Biochemist: The target is an MmcQ/YjbR family DNA-binding protein from Caulobacter: MTPDAFIAIASGLAMVKAKTVLGAMRFAASGKTFATVGWPEAGWAVVKLAPADQGDLVSASAGVAPEPGERGRKGITLLHLRDVSEVTAKRVLIAAWQNALAPQHSVAKTG

The starting design is a 92-residue minibinder: MSRKEIIKALEKVLEPEKFEYAKQFVGLLDYAKYDPGIKKLLKEFIKVLRKLQKLKEAGFENSKIIKELRKRLIKIFQEILMLVWLDFDVDN

Predicted structure:
């Protein structure tokens, strides 16, 4: 899919704020960044998924892979948009957006 | 280097249309103490910045190497900013 189509899906989610820096876009909900487009490179995106959602979506989807290393294990997920279907993009973006809105950062992360 | 020294150094080596990034960059410095990857990128940023200062003092103002180092500096800034946004749940 194209970067513009991915941007349209992300921007259509409720309570989303977008910022552009140096040609890349960042999407946030409730002050939490859940996606980028045009970073790390043109034609790429990142979504931030709960690890369980990441495992499911990586297994089910072309063009979706965890970032190598610890950041990937924490949910940082790379999308090669050329290989990603619109259905896959909607699934990963909704999952990332829900994770950003979830109250999971309260007790378990600080404890 | 102090925050003010970094801003002044960046204003001396960056193109004028990029001066806004100097102040934004300084707001990111504290995250280096929480993240080894950001700390490594910050060390590289300062190394590139010091090399730019030395080359400008030696009179290489419009050289190809100066242009490439400016691009490198701006790319490192983008990398740090994206990592801060993704890893620290902040809306800076």
């Amino acid at each position: 899919m194209t970067p513009d189509a991915f941007i349209a899906i992300a921007s259509g989610l409720a309570m989303v704020k977008a910022k552009t820096v140096l040609g890349a876009m960042r999407f946030a909900a409730s002050g939490k960044t859940f996606a980028t487009v045009g970073w790390p490179e043109a034609g790429w995106a990142v979504v931030k998924l709960a690890p369980a959602d990441q495992g499911d979506l990586v297994s089910a989807s072309a063009g979706v892979a965890p970032e190598p290393g610890e950041r990937g294990r924490k949910g940082i997920t790379l999308l090669h948009l050329r290989d990603v279907s619109e259905v896959t993009a909607k699934r990963v973006l909704i999952a990332a957006w829900q994770n950003a809105l979830a109250p999971q950062h309260s007790v378990a992360k600080t404890g | 280097m102090s925050r003010k020294e970094i801003i002044k150094a960046l204003e001396k080596v960056l193109e004028p249309e990029k001066f806004e990034y100097a102040k934004q960059f300084v707001g990111l410095l504290d995250y280096a103490k929480y993240d080894p990857g950001i700390k490594k990128l910050l060390k590289e940023f300062i190394k590139v910045l010091r090399k730019l200062q030395k080359l400008k003092e030696a009179g290489f103002e419009n050289s190809k190497i100066i242009k490439e180092l400016r691009k490198r500096l701006i790319k490192i800034f983008q990398e740090i900013l994206m990592l801060v946004w993704l890893d620290f749940d902040v809306d800076n």

Where does it sit?

Structural biologist: Mainly with its fourth helix against the target's strands and the loops carrying Leu22 and Trp39, while its acidic side chains pair with target Lys48 and Arg71. All structures here are computed, and each substitution's effect is inferred from those predictions rather than measured.

Biochemist: In the first step, is Gln78→Met/Trp85→Gln/Asp89→Gln expected to increase affinity?

Structural biologist: No; a large decrease is expected. Originally, binder Gln78 hydrogen-bonds to the target's Leu22 backbone, Trp85 lies across target Lys19, Val21, Arg26 and Thr33, and Asp89 pairs with target Lys48. The variant cannot be placed reliably, and no single substitution can be blamed.

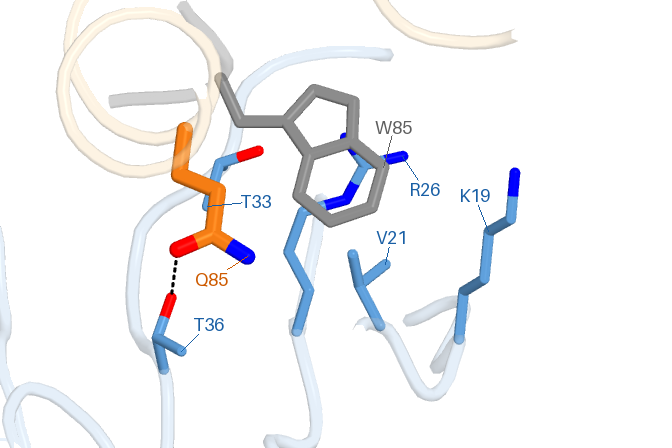
Trp85→Gln near target Lys19, Val21, Arg26 and Thr33, with the old side chain gray, the new one orange and target residues blue. Only one of the repeated predictions is pictured each time, with dashes for its possible hydrogen bonds; the discussion ignores those that don't recur across predictions.

Biochemist: Tell me plainly whether Ile74→Gln/Trp85→Glu/Asp89→Thr helps or harms binding.

Structural biologist: It harms predicted binding severely, leaving no dependable placement. The binder gives up Ile74, which rests on target Leu22, and again Trp85 and Asp89. Losing so much nonpolar surface is a plausible cause.

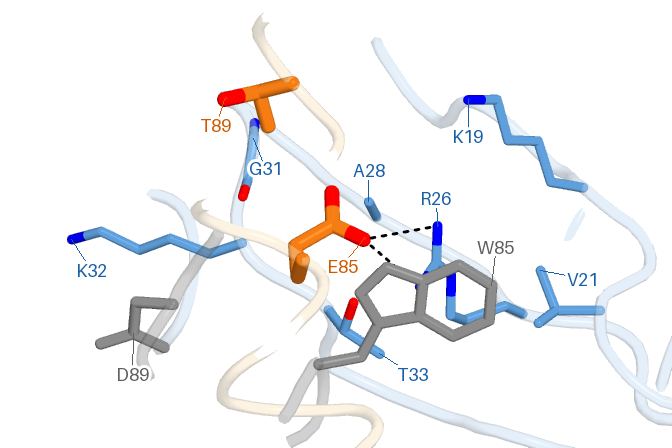
Trp85→Glu/Asp89→Thr near target Val21, Arg26, Lys32 and Thr33.

Biochemist: Label Tyr21→Asp as gain, loss or neutral.

Structural biologist: A large predicted gain, and it becomes the working design. In the binder's second helix, tyrosine simply leans on target Leu22; aspartate also hydrogen-bonds to its backbone, which may anchor that loop. Some packing by binder Gln78 and Leu81 goes, but Phe25 now reaches target Val21, and Asn92 bonds to target Arg26.

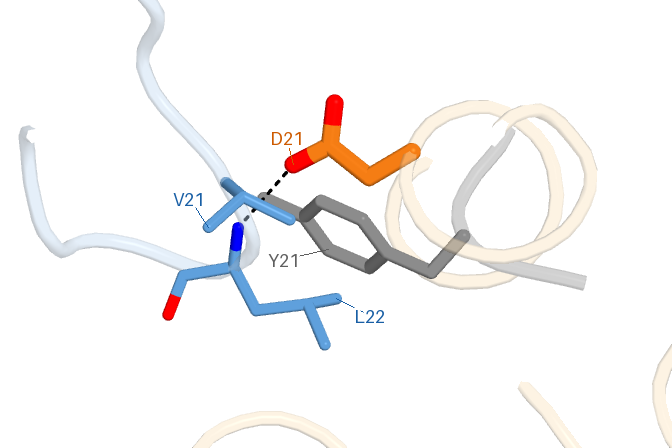
Tyr21→Asp beside target Val21 and Leu22, with the old binder laid onto the new pose.

Biochemist: After Lys75→His, does the binder attach better?

Structural biologist: No, about as before in the model, so lysine stays. Histidine loses the hydrogen bond to the target's Pro40 backbone, and binder Asp89 parts from target Lys48. Neither contact appears essential.

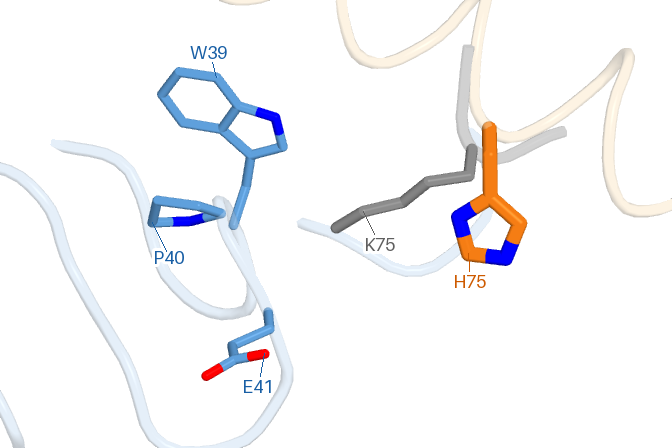
Lys75→His near target Trp39, Pro40 and Glu41.

Biochemist: Is Val90→Trp an upgrade or a downgrade?

Structural biologist: A predicted downgrade. In the binder's tail, Val90 and Asn92 make backbone hydrogen bonds to target Arg26, and these disappear. Tryptophan finds no lasting partner, so its bulk may just displace the tail.

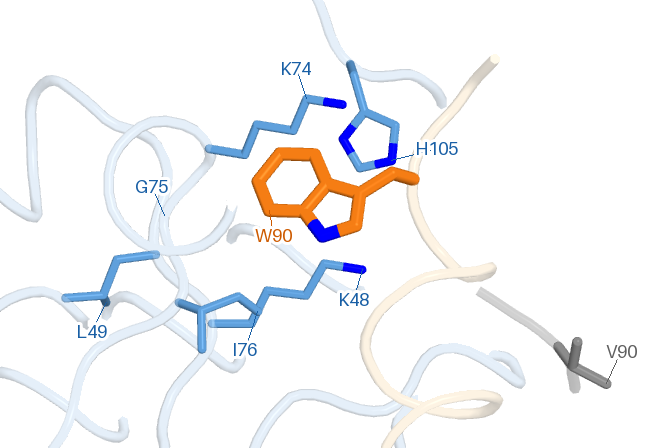
Val90→Trp with target Lys48, Leu49 and Ile76, the old binder laid onto the new pose.

Biochemist: Would you expect Asp21→Tyr/Gln78→Met/Leu83→Asp to destabilise the complex?

Structural biologist: Yes, strong destabilisation is predicted. Binder positions 21 and 78 still touch target Leu22 but no longer hydrogen-bond to its backbone. Position 83 trades packing against target Trp39 for a salt bridge with target Arg71, which apparently cannot offset the combined losses.

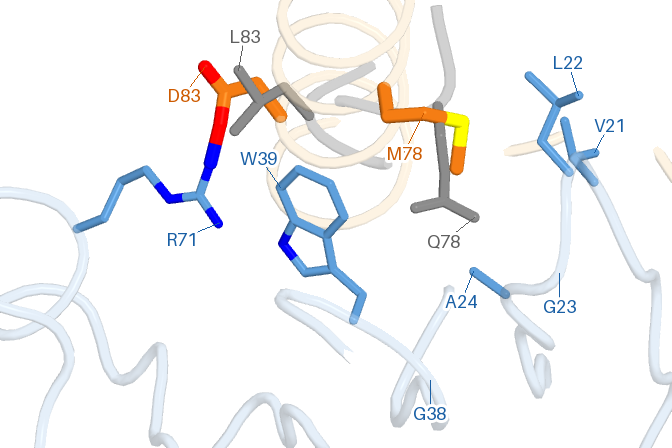
Gln78→Met/Leu83→Asp among target Val21, Leu22, Trp39 and Arg71.

Biochemist: Is Leu83→Glu expected to increase affinity?

Structural biologist: No; a large decrease is expected. Leucine lies against target Trp39, whereas glutamate only grazes target Arg71. The binder's tail also loses its links to target Lys48 and Arg26. A carboxylate is probably a poor replacement for hydrocarbon beside the indole ring.

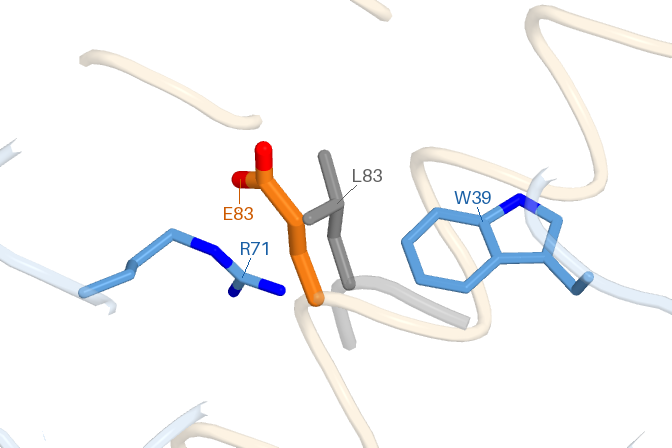
Leu83→Glu near target Trp39 and Arg71.

Biochemist: Does Ala22→Gly help or harm?

Structural biologist: It harms predicted binding greatly, and the binder's placement becomes uncertain. Its Ala22 hardly reaches target Leu22, so contacts don't explain this. Flexible glycine may weaken the second helix.

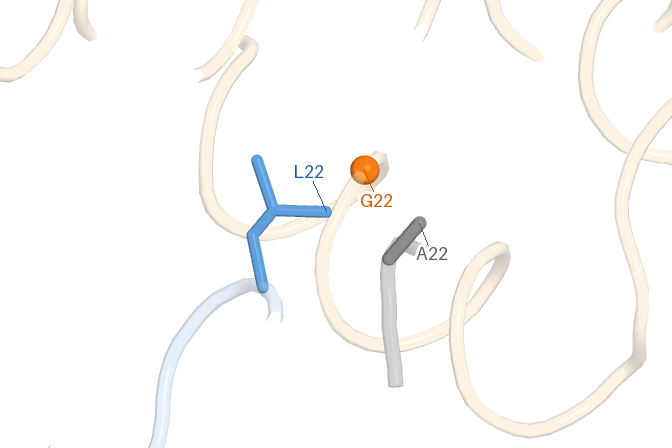
Binder Ala22→Gly beside target Leu22.

Biochemist: Is Phe77→Ser a gain, a loss or neutral?

Structural biologist: A predicted loss. The ring on the fourth helix covers target Leu22, which small, polar serine scarcely touches. Neighbouring contacts rearrange, and binder Glu79 and Leu86 lose interactions with target Trp39.

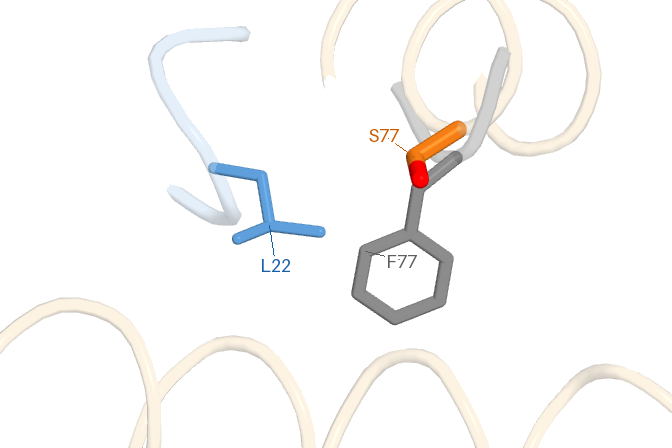
Phe77→Ser beside target Leu22.

Biochemist: Does the binder attach better after Glu79→Asp?

Structural biologist: Yes, it is predicted to, and Asp79 joins the working design. Glutamate both packs against and hydrogen-bonds to target Trp39; aspartate keeps only the bond. The contacts offer no clear reason, though a shorter side chain may cost less to hold still.

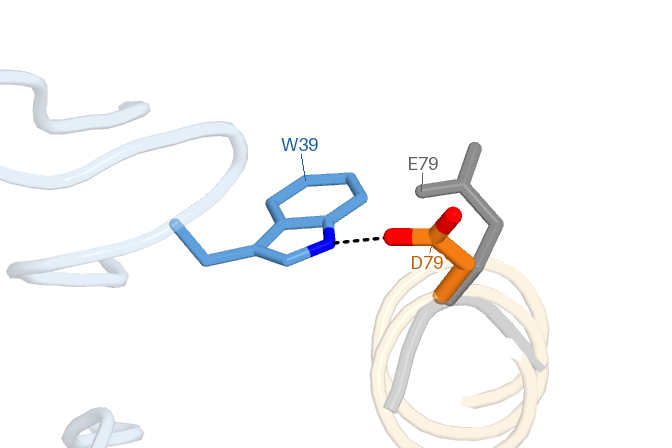
Glu79→Asp beside target Trp39.

Biochemist: Upgrade or downgrade for Asp79→Ala/Asp87→Glu/Val90→Ile?

Structural biologist: A computed downgrade. Alanine touches target Trp39, but its side chain cannot hydrogen-bond. Glutamate preserves the salt bridge to target Arg71, and isoleucine, like valine, only brushes the surface. The missing bond is a reasonable suspect, although this step doesn't isolate it.

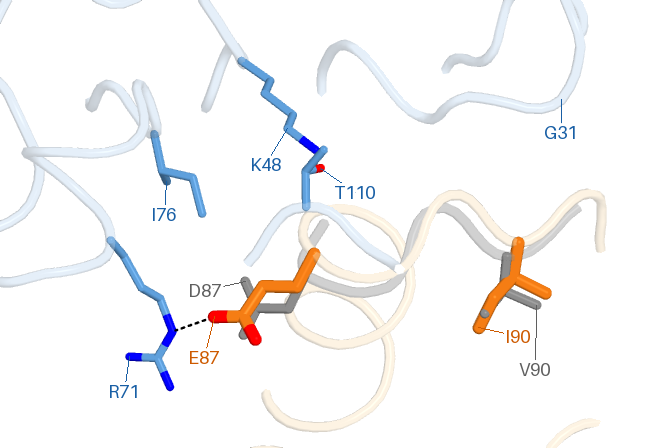
Asp87→Glu/Val90→Ile near target Gly31, Lys48 and Arg71.

Biochemist: Would Phe25→Tyr destabilise the complex?

Structural biologist: No, modelled stability stays about the same, and the working design is unchanged. Either ring rests on target Val21. Contact with target Lys19 goes, while binder Lys18 settles against target Leu22.

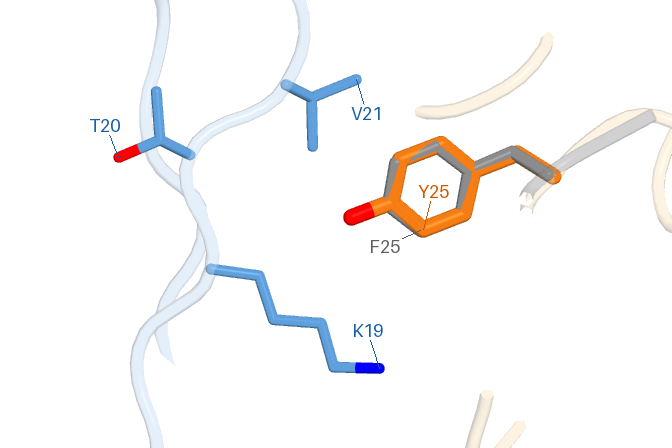
Phe25→Tyr near target Lys19, Thr20 and Val21.

Biochemist: Should Arg50→Lys/Asp87→Thr/Asp91→Asn increase affinity?

Structural biologist: No; little change is expected, and the variant is set aside. Binder position 50 has no stable contact either way, threonine drops the salt bridge to target Arg71, and asparagine eases away from target Gly31. That bridge seems dispensable.

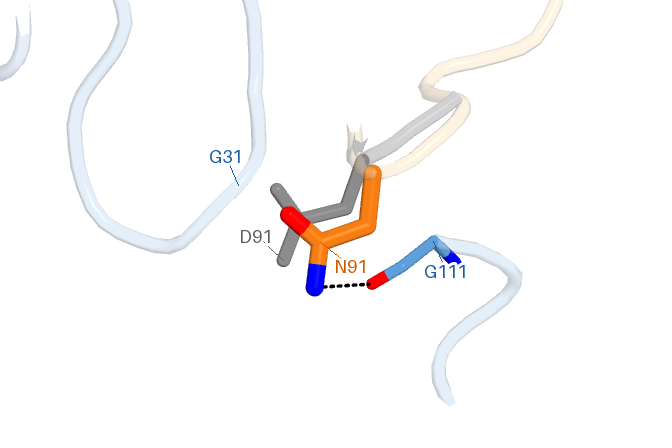
Asp91→Asn near target Gly31 and Gly111.

Biochemist: Plainly, does Phe25→Ile/Gln78→Ser/Asp91→Thr help or harm?

Structural biologist: It harms predicted binding. Binder Gln78 hydrogen-bonds to the backbone of target Val21 and Leu22 and lies against Trp39; serine seems too short for that job. Isoleucine still meets target Val21, and threonine adds a bond to the target's Gly31 backbone, so I suspect the serine, without being able to separate their effects.

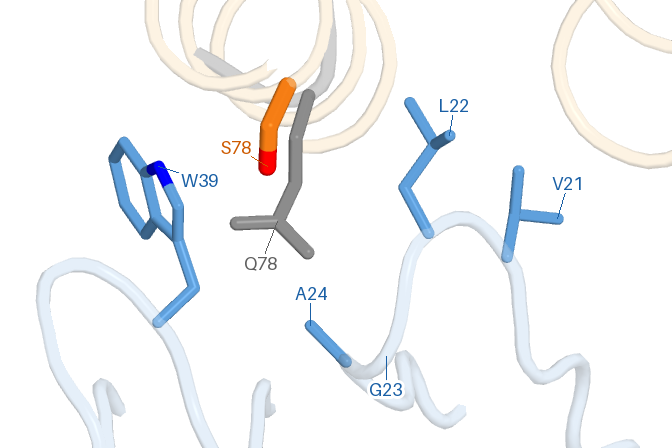
Gln78→Ser near target Val21, Leu22 and Trp39.

Biochemist: How would you label Lys18→Ile/Phe25→Tyr/Asp87→Thr?

Structural biologist: A predicted gain, and all three enter the working design. Binder position 18 still only skims target Leu22, Tyr25 keeps target Val21, and Thr87 gives up target Arg71. Binder Gln78 gains packing against target Leu22, but it does so in variants that fail to improve too. The contacts leave the gain unexplained, and Ile18 is never tested alone.

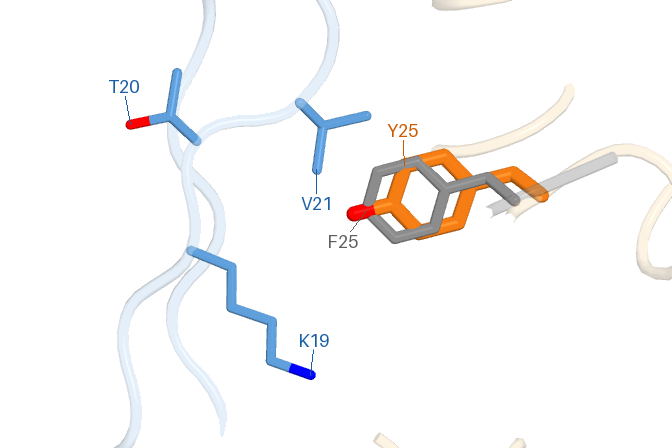
Phe25→Tyr beside target Lys19, Thr20 and Val21.

Biochemist: After Asp21→Glu/Asp79→Ser/Leu83→Lys, does it attach better?

Structural biologist: No, the prediction is about as before, so none is kept. Glutamate retains the bond to the target's Leu22 backbone, and serine the bond to target Trp39. Lysine brings a like charge near target Arg71, yet its hydrocarbon stem may stand in for leucine against Trp39.

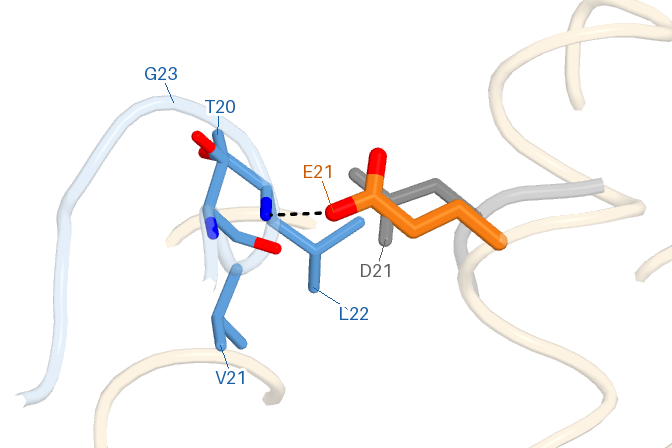
Binder Asp21→Glu near target Val21, Leu22 and Gly23.

Biochemist: Which design is best overall?

Structural biologist: The one carrying Lys18→Ile/Tyr21→Asp/Phe25→Tyr/Glu79→Asp/Asp87→Thr, predicted to bind far better than the start: MSRKEIIKALEKVLEPEIFEDAKQYVGLLDYAKYDPGIKKLLKEFIKVLRKLQKLKEAGFENSKIIKELRKRLIKIFQDILMLVWLTFDVDN

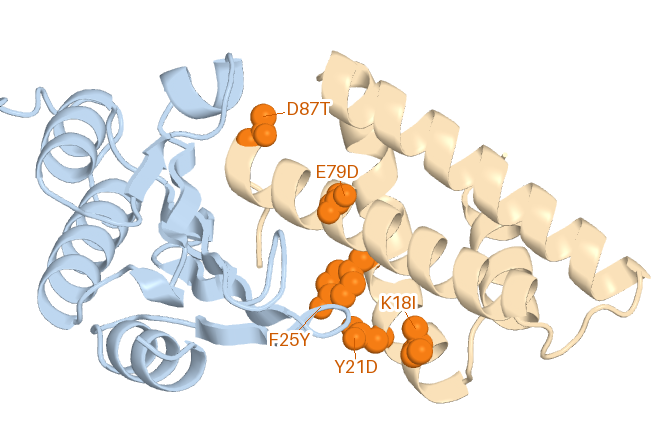
The final complex, with the target pale blue, the binder pale orange and side chains that differ from the start as orange spheres.

Biochemist: What does this target want from a binder?

Structural biologist: The predictions favour both hydrogen bonding and nonpolar cover around target Val21 and Leu22. That means a carboxylate at binder position 21 and probably glutamine at 78 to reach the backbone, with aromatic rings at 25 and 77 over the side chains. Beside target Trp39, they favour a short hydrogen-bonding residue at 79 and leucine at 83. Binder Met82, Trp85 and Leu86 supply broad packing on the target's strands, though none is varied alone.

Salt bridges to target Arg71 appear optional. The predictions argue against an acid at binder position 83, glycine at 22, serine at 77 and tryptophan at 90, and probably against polar replacements for Trp85.